# Reshaping a three-dimensional grip: a 70-residue minibinder on a bacterial 2'-5' RNA ligase family protein

The target is a 2'-5' RNA ligase family protein from bacteria.

Target sequence: MPNSIAQSALGVTVPEAEPWVKDLRERYDPTAAAGVPAHITVLFPFISPDLITDSDFAKATDTFQRFHPFEFRLEQIDRFPESLYFVPEPNEPFISLTEAIVREFPEYPPYGGKFPKIIPHLTVANRSAELSTIAETELSAIMKDLGPIHAVCNVVELYENSTGHWRWAQSFPLKDGV

Starting binder sequence: QISSPGMYEFLMEFAPNRDELLEYAREIKEEYGPDSPEFKLLKELLKEFAEAFPGKAKENYKEALEILEQ

Predicted starting complex, target first:
């Protein structure tokens, strides 16, 4: 069924991660079934898709255009209690993206203001501590075989779930840098 | 306070069906107990989401909250 209150999210999709994580996420991360590819969240929740305006899009565009593309690596893994995730290295550019967009949209604090700290992460498992432990063993084997993931952030994507399923809505490229 | 954006993401982004939500609540209750940070966070989130969402979602969050309060 469609969501009774439609939501949106700003995130960095990481297609470079898919060969490492696609099968794991399908098994261990219910958010993959909801339509979200491998990603690092920049801001959730963001403006409801029913309320977002051209002025809001322009403001988001201007905000993200202040940042140059940057490289990052996924190698270190960590846990929230029911989750297994990668810690992006460096993490500071992701924190800066979130801080910049929240400064322009202060009514949208990350996760409704529930957590004191911004912790950028790419989730691999998100159902239970037990499944995350199983996923960690499987991911460690994949990492031993394939090595770290090397990726570039050059765009922030808007996803929205008005249909009951998350789908792409808008891209916000970072500033072209050479 | 525990930092667990994954629990927030599970409850909101996935929007689990009733059976999955209730099973999740039972698992957290059994695994962590009422004094744990995990239980307390789930209880807080369920309470907020039950107040924020209408319809069937509200009913499901309320029912999961009742499991934790038993």
């Amino acid at each position: 069924m469609p969501n009774s209150i439609a939501q949106s999210a700003l995130g960095v999709t990481v297609p470079e991660a898919e060969p490492w994580v696609k099968d794991l996420r399908e098994r261990y991360d219910p958010t993959a079934a909801a339509g979200v590819p491998a990603h690092i969240t920049v801001l959730f929740p963001f403006i409801s898709p029913d309320l977002i305006t051209d002025s809001d899009f322009a403001k988001a565009t201007d905000t993200f255009q202040r940042f140059h593309p940057f490289e990052f690596r996924l190698e270190q893994i960590d846990r929230f209690p029911e989750s297994l995730y990668f810690v992006p290295e460096p993490n500071e550019p992701f924190i800066s993206l979130t801080e910049a967009i929240v400064r322009e949209f202060p009514e949208y604090p990350p996760y409704g203001g529930k957590f004191p700290k911004i912790i950028p992460h790419l989730t691999v498992a998100n159902r239970s501590a037990e499944l995350s432990t199983i996923a960690e063993t499987e991911l460690s084997a994949i990492m031993k075989d394939l090595g770290p993931i090397h990726a570039v952030c050059n765009v922030v994507e808007l996803y929205e779930n008005s249909t009951g399923h998350w789908r792409w809505a808008q891209s916000f490229p970072l500033k072209d840098g050479v | 306070q525990i930092s667990s954006p994954g629990m927030y993401e599970f409850l909101m982004e996935f929007a689990p069906n009733r059976d999955e939500l209730l099973e999740y609540a039972r698992e957290i209750k059994e695994e962590y107990g009422p004094d744990s940070p995990e239980f307390k966070l789930l209880k807080e989130l369920l309470k907020e989401f039950a107040e924020a969402f209408p319809g069937k979602a509200k009913e499901n969050y309320k029912e999961a909250l009742e499991i934790l309060e038993q």

The structures and the effects of every mutation described here were computed from models of the interface, not measured by experiment.

1. What happens if Phe10, on the binder's first helix, becomes glutamine (F10Q)? The mutation is predicted to impair binding severely, so the starting design remains the best design so far. Phe10 lies against the target's Pro30 and Arg127. Gln10 instead rests on target Asn126 and Arg127, and its side chain hydrogen-bonds to the backbone of Arg127. The new hydrogen bond apparently doesn't repay the loss of an aromatic ring against Pro30. Elsewhere, binder Glu27 loses its salt bridge with target Arg127, and binder Phe53 leaves target Ile5.

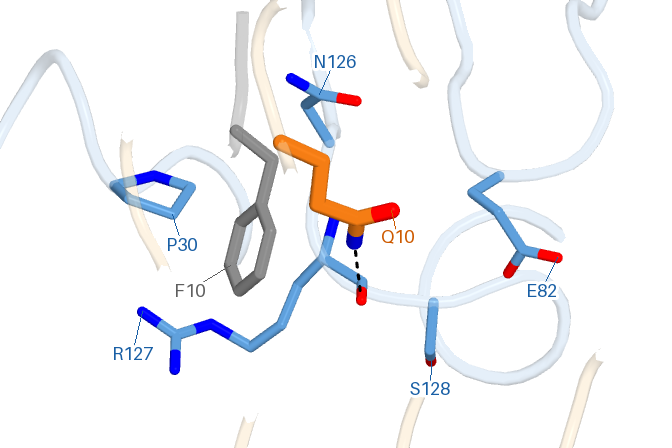
F10Q, with the old side chain in gray, the new one in orange and target residues Pro30, Glu82, Asn126, Arg127 and Ser128 in blue. Each close-up shows one of several predicted models, with close polar atoms joined by dashes; the discussion ignores those that don't recur across predictions.

2. Can a longer, greasy side chain find something to hold just past the end of helix 1, where Ala15 has no steady contact with the target? The mutation is A15M, and it is predicted to leave binding about the same; it is not carried forward. Met15 only grazes the target's Asn3, Asn161 and Gly164. Two of these are polar and the third has no side chain, so they probably offer methionine little to bury against. Small gains nearby, binder Ser3 against target Phe115 and binder Glu13 against target Thr31, don't change the verdict.

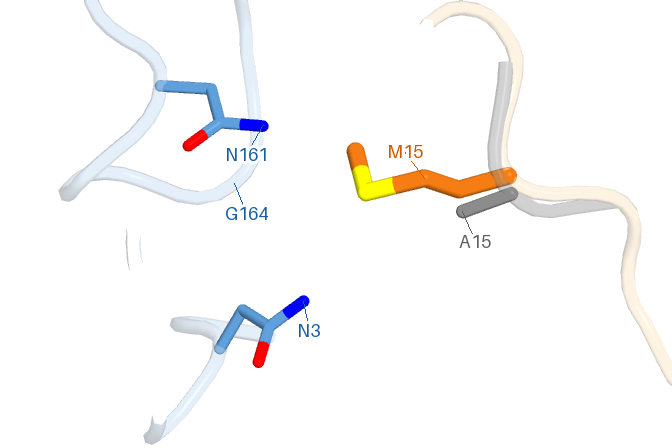
A15M beside target residues Asn3, Asn161 and Gly164.

3. Does Glu9 on helix 1 need to be an acid, or will another polar side chain do? The mutation E9H swaps it for histidine, and it is predicted to impair binding severely, so the best design so far stands. Glu9 lies against the target's Tyr111 and hydrogen-bonds to it. His9 has no reliably modelled position, so no contact can be credited to it. The likeliest cost is the lost hydrogen bond to Tyr111.

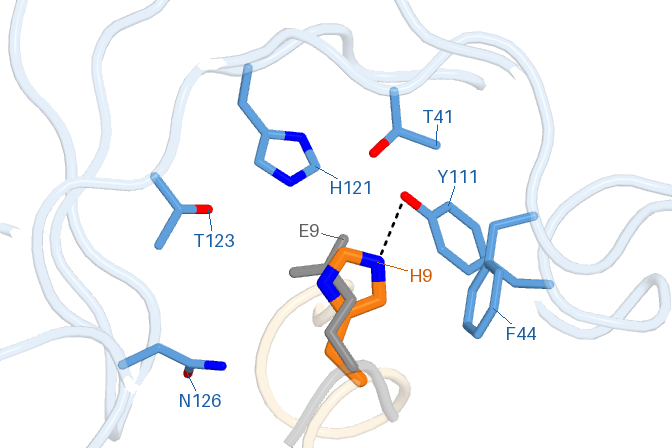
E9H near target residues Thr41, Phe44, Tyr111, His121, Thr123 and Asn126.

4. Gly6, on helix 1, touches the target through its backbone, which hydrogen-bonds to target Asn126. What does adding a charged side chain there do? G6D is predicted to impair binding severely and is dropped. On paper Asp6 looks busy: it keeps the backbone hydrogen bond, adds others to the target's Ser83, His121 and Thr123, and sits against Phe80. Yet the total is much worse, perhaps because burying a negative charge costs more than these bonds return. Binder Glu27 also loses its salt bridge with target Arg127.

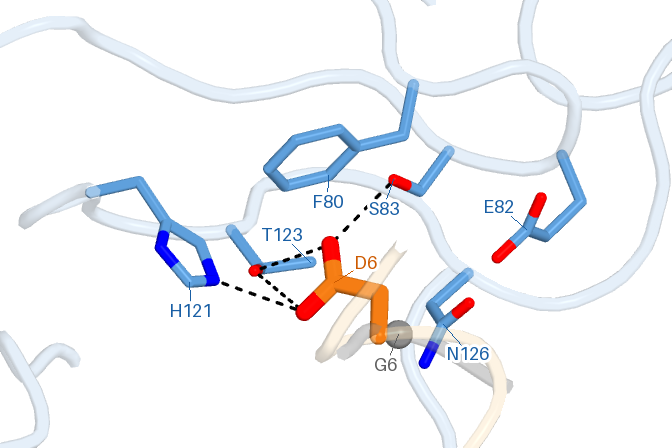
G6D among target residues Phe80, Glu82, Ser83, His121, Thr123 and Asn126.

5. What if two helix positions change together, Glu13 on helix 1 to glutamine and Tyr24 on helix 2 to aspartate (E13Q + Y24D)? The pair is predicted to impair binding severely, and neither mutation is kept. Glu13 makes only light contact with the target's Ala34 and Trp166, while Tyr24 lies against target Arg127. Neither replacement has a dependable modelled position. Losing the tyrosine's contact with Arg127 may contribute, but this round can't divide the blame between the two.

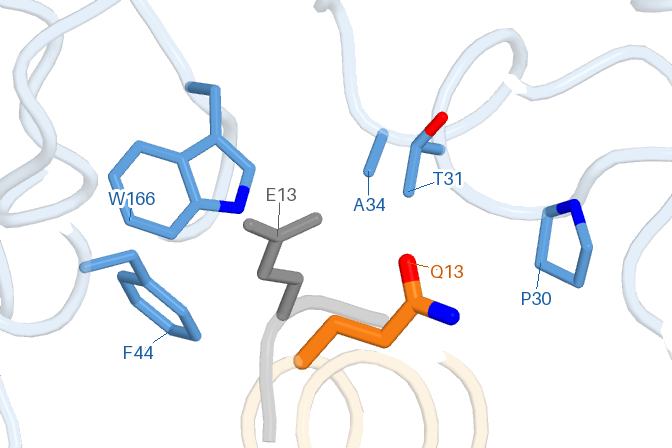
E13Q near target residues Pro30, Thr31, Ala34, Phe44 and Trp166.

6. Two loop positions come next: Ser3 near the start of the chain becomes leucine, and Phe53 becomes tyrosine (S3L + F53Y). How do they fare together? They are predicted to impair binding severely, so the best design so far is still the starting one. Leu3 touches the target's Phe115 and Ile119 only lightly, no better than Ser3 did. Phe53 sits against target Ile5, whereas Tyr53 merely brushes Gln7. The more polar tyrosine may suit Ile5 less well, though the two mutations aren't separated. Binder Tyr32 also loses its hydrogen bond to target Glu82.

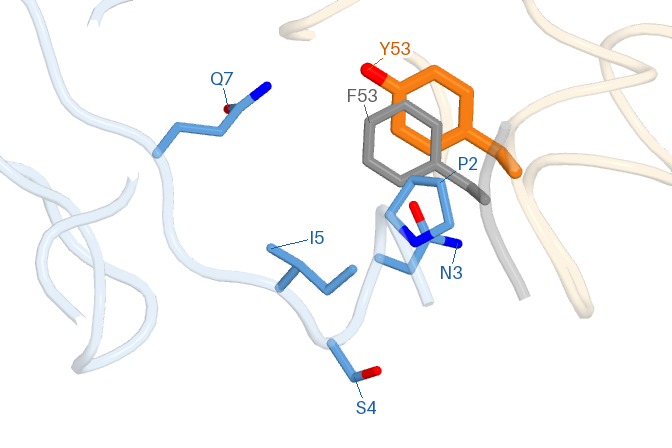
F53Y near target residues Pro2, Asn3, Ser4, Ile5 and Gln7.

7. How much does the very first residue matter? Gln1 sits in a loop, and its side chain hydrogen-bonds to the backbone of target Lys114; Q1S replaces it with a smaller serine. The mutation is predicted to improve binding and becomes part of the best design so far. That is surprising from the contacts alone, since Ser1 has no steady contact with the target and the hydrogen bond disappears. Nothing in the modelled contacts explains the gain.

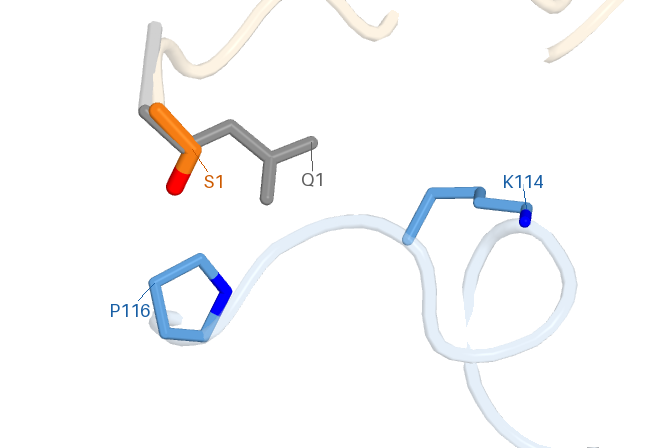
Q1S near target residues Lys114 and Pro116.

8. With Ser1 in place, what do two acid replacements do: Glu13 to methionine on helix 1 and Glu27 to asparagine on helix 2 (E13M + E27N)? Together they are predicted to improve binding, and both are carried forward. Glu13 hydrogen-bonds to target Thr31; Met13 gives that up but rests against Thr31, Phe44 and Trp166. Glu27 has a salt bridge with target Arg127; Asn27 replaces it with a side-chain hydrogen bond to that residue's backbone and a contact with Ser128. Methionine's nonpolar surface probably suits the aromatic Phe44 and Trp166. Binder Glu31 also gains contacts with target Ser128 and Ala129, so the credit remains shared.

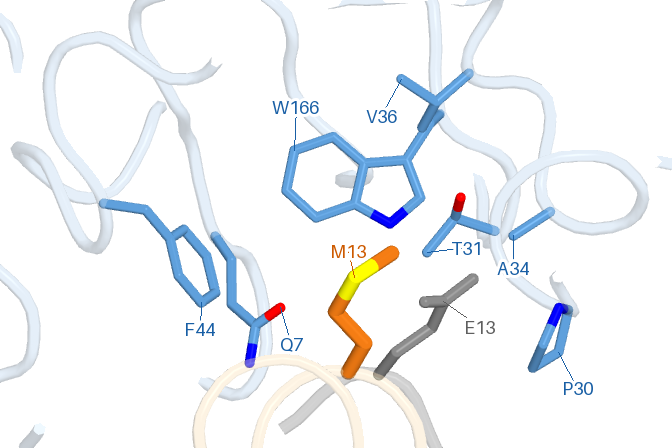
E13M among target residues Gln7, Pro30, Thr31, Ala34, Val36, Phe44 and Trp166.

9. Would a negative charge at loop position 3 help, given that a target lysine is close by? S3E is predicted to leave binding about the same, and Ser3 stays for now. Ser3 lies against target Phe115 alone. Glu3 reaches Phe115, Pro116 and Lys117, with a side-chain hydrogen bond to the backbone of Lys117. The wider contact may be offset by the cost of holding a charged, flexible side chain in place.

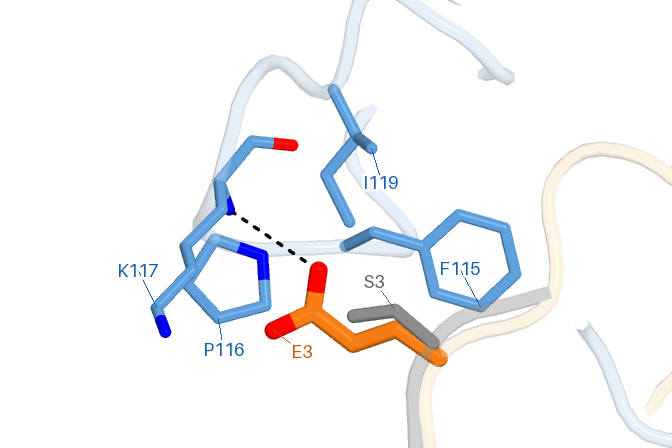
S3E near target residues Phe115, Pro116, Lys117 and Ile119.

10. What if that same S3E comes with two more mutations, Tyr24 to lysine on helix 2 and Glu38 to threonine on helix 3 (S3E + Y24K + E38T)? The trio is predicted to improve binding, and all three join the best design so far. Glu3 now lies against the target's Phe115, Pro116, Lys117 and Ile119. Tyr24 rests on target Glu82, while Lys24 hydrogen-bonds through its side chain to the backbone of Asn126 and Arg127. Thr38 keeps Glu38's contact with target Pro81. Since S3E alone changes little, the gain probably needs Y24K, E38T or the combination; which one is unresolved.

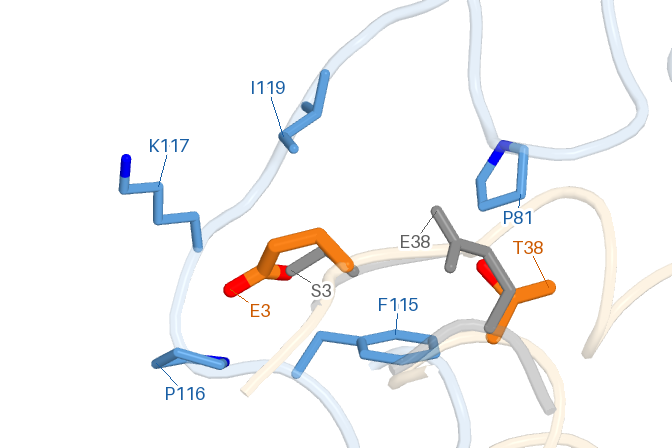
S3E and E38T near target residues Pro81, Phe115, Pro116, Lys117 and Ile119.

11. Can the ring-lined part of the site take a different set of side chains? P5Y and Y8F change helix 1, and T38I changes helix 3. The combination is predicted to impair binding severely, so none is kept. Pro5 sits among the target's Phe80, Tyr111, Phe115 and His121; Tyr5 loses Phe80 but gains Ile119 and a side-chain hydrogen bond to the backbone of Lys117. Phe8 keeps Tyr8's contacts and adds Lys114, while Ile38 trades target Pro81 for Glu82. Binder Glu3 loses Phe115, Pro116 and Lys117, perhaps because the larger Tyr5 crowds it.

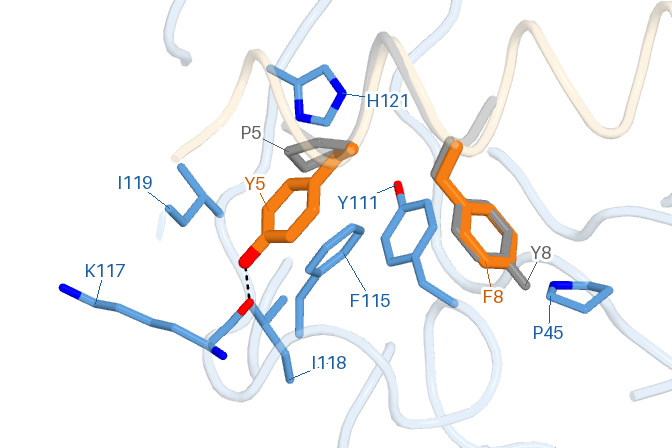
P5Y and Y8F among target residues Pro45, Tyr111, Phe115, Lys117, Ile118, Ile119 and His121.

12. How does the site respond to Y8H on helix 1, E23D on helix 2 and E48L on helix 3, all at once? This trio is predicted to impair binding severely and goes no further. Tyr8 spans the target's Phe44, Pro45, Tyr111 and Phe115; His8 keeps only Tyr111 and Phe115. Asp23 loses a slight contact with target Arg127. Leu48 still rests on target Lys114 but cannot form Glu48's salt bridge with it. Binder Glu9 also loses its hydrogen bond to target Tyr111. Less ring contact and a missing charge pair are both plausible causes, but the round doesn't rank them.

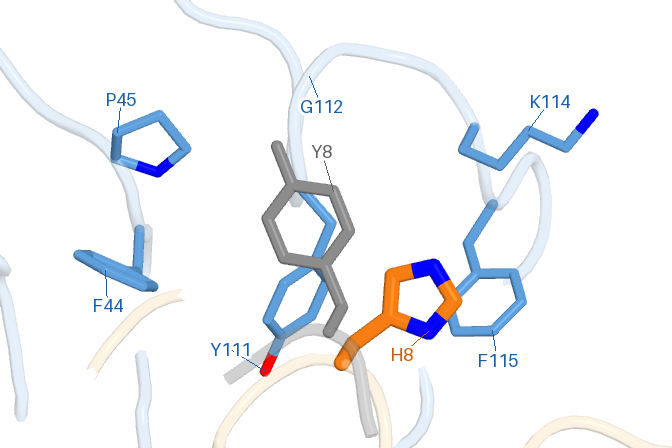
Y8H among target residues Phe44, Pro45, Tyr111, Gly112, Lys114 and Phe115.

13. Back to Gly6: what if the added side chain is only a methyl group (G6A)? Binding is predicted to stay about the same, and glycine is retained. Ala6 keeps the backbone hydrogen bond to target Asn126 and gains a contact with target Phe80. Unlike aspartate, alanine brings no charge into the site, which may be why it is tolerated.

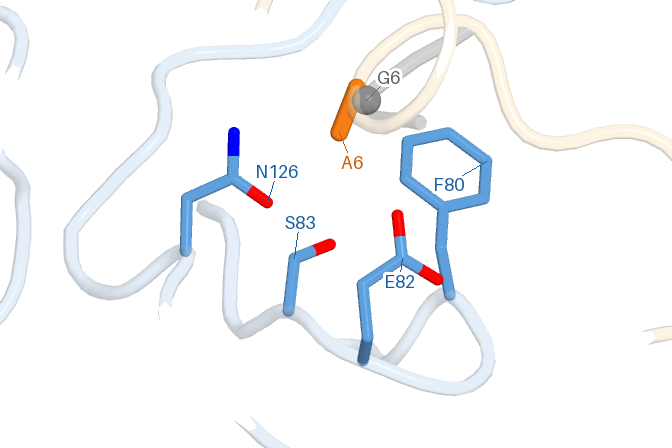
G6A near target residues Phe80, Glu82, Ser83 and Asn126.

14. If position 9 keeps its negative charge but loses some length, does it still work? E9D tests that on helix 1, alongside I28L on helix 2 and Y32H in a loop. Together they are predicted to impair binding, and the best design so far is unchanged. Glu9 hydrogen-bonds to the target's Tyr111 and His121; Asp9 only skims them and Phe44, plausibly because it is shorter. Leu28 holds Ile28's contact with target Glu82. Tyr32 hydrogen-bonds to the backbone of target Pro81 and rests on Pro81 and Ala129, whereas His32 touches both only weakly. Either change could be responsible.

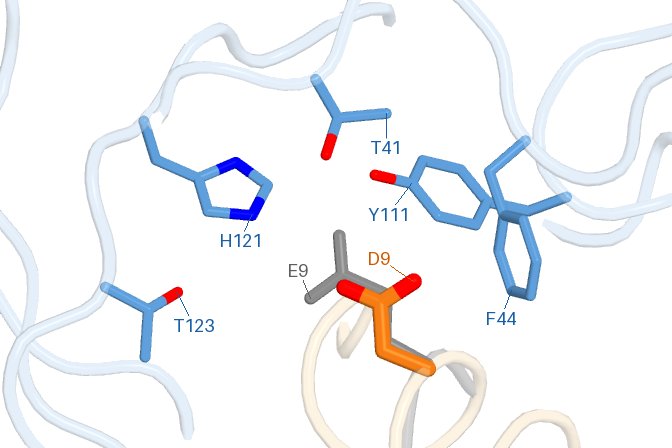
E9D near target residues Thr41, Phe44, Tyr111, His121 and Thr123.

15. And if position 9 keeps its length but loses its charge? E9Q is combined with F10W on helix 1 and A57R on helix 4. The set is predicted to impair binding, and no part of it is adopted. Gln9 leaves target Tyr111 and His121 for faint contact with Thr31 and Phe44. Trp10 is looser than Phe10 against target Pro30 and Asn126, and Arg57 only brushes Ile5 and Gln7. Binder Glu20 loses its salt bridge with target Arg127. Glutamine's missing charge may weaken the hold on Tyr111 and His121, but the effects remain entangled.

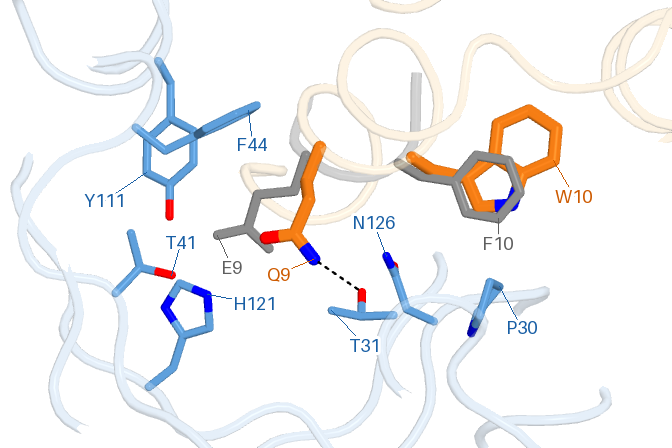
E9Q and F10W among target residues Pro30, Thr31, Thr41, Phe44, Tyr111, His121 and Asn126.

16. What happens when three positions altered earlier are changed again, with E3A in the loop, M13Q on helix 1 and K24Y on helix 2? The trio is predicted to impair binding severely, so Glu3, Met13 and Lys24 stay. Ala3 reaches only target Phe115. Gln13 regains a hydrogen bond to target Thr31 but gives up Phe44. Tyr24 rests on target Glu82 and Arg127 without Lys24's hydrogen bonds to the backbone. Binder Asn27 and Ile28 also lose contacts with the target. A shorter side chain at 3 and a more polar one at 13 both shrink the contact, a likely part of the loss.

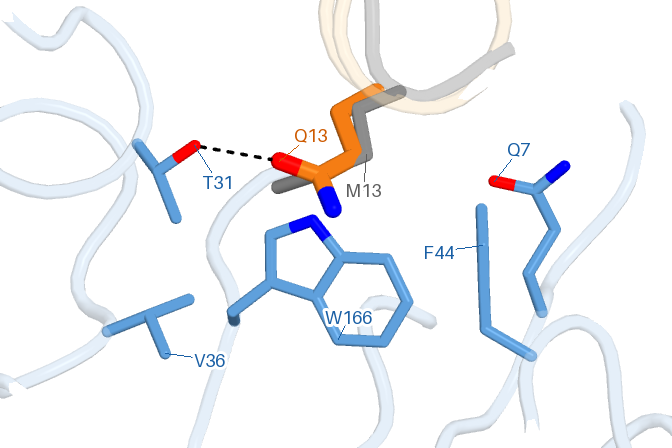
M13Q among target residues Gln7, Thr31, Val36, Phe44 and Trp166.

The overall best design therefore carries Q1S, S3E, E13M, Y24K, E27N and E38T, and is predicted to bind far better than the starting design.

Final binder sequence: SIESPGMYEFLMMFAPNRDELLEKARNIKEEYGPDSPTFKLLKELLKEFAEAFPGKAKENYKEALEILEQ

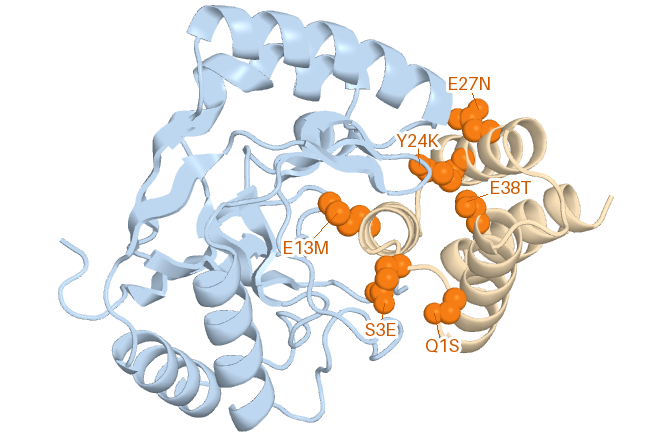
The whole final complex, with the target in pale blue, the binder in pale orange and the side chains that differ from the start as orange spheres.

What does this target want from a binder? The predictions favor a first helix that brings rings and nonpolar side chains to the target's Pro30, Phe44, Pro45, Tyr111 and Phe115. Phe10 is the clearest case: glutamine alone is much worse there, and tryptophan does no better in company. Tyr8 and Pro5 also sit in this region, but their replacements were only tried in groups. At position 13, methionine against Phe44 and Trp166 looks better than glutamate or glutamine, though always alongside other mutations.

Among these nonpolar contacts, position 9 wants glutamate, which reaches Tyr111 and His121. Histidine fails alone, and aspartate and glutamine lose those hydrogen bonds within losing combinations. Position 6 should stay small and uncharged: glycine and alanine are about equal, while aspartate is strongly disfavored.

Around the edge, charge and hydrogen bonding matter more. Glu44 and Glu48 pair with target Lys114, and Glu20 with Arg127, so acids are sensible there, though only position 48 was directly changed, and not alone. Lys24 and Asn27 reach the target's backbone near Arg127, and both arrived in improving groups. Glu3 spreads across Phe115 to Ile119, but is neutral by itself.

The things to avoid are a charge at position 6, a polar replacement for Phe10 and any substitute for Glu9 that lets go of Tyr111. Counting contacts is not enough either: Asp6 gains several and is much worse, while Ser1 loses its only one and is better.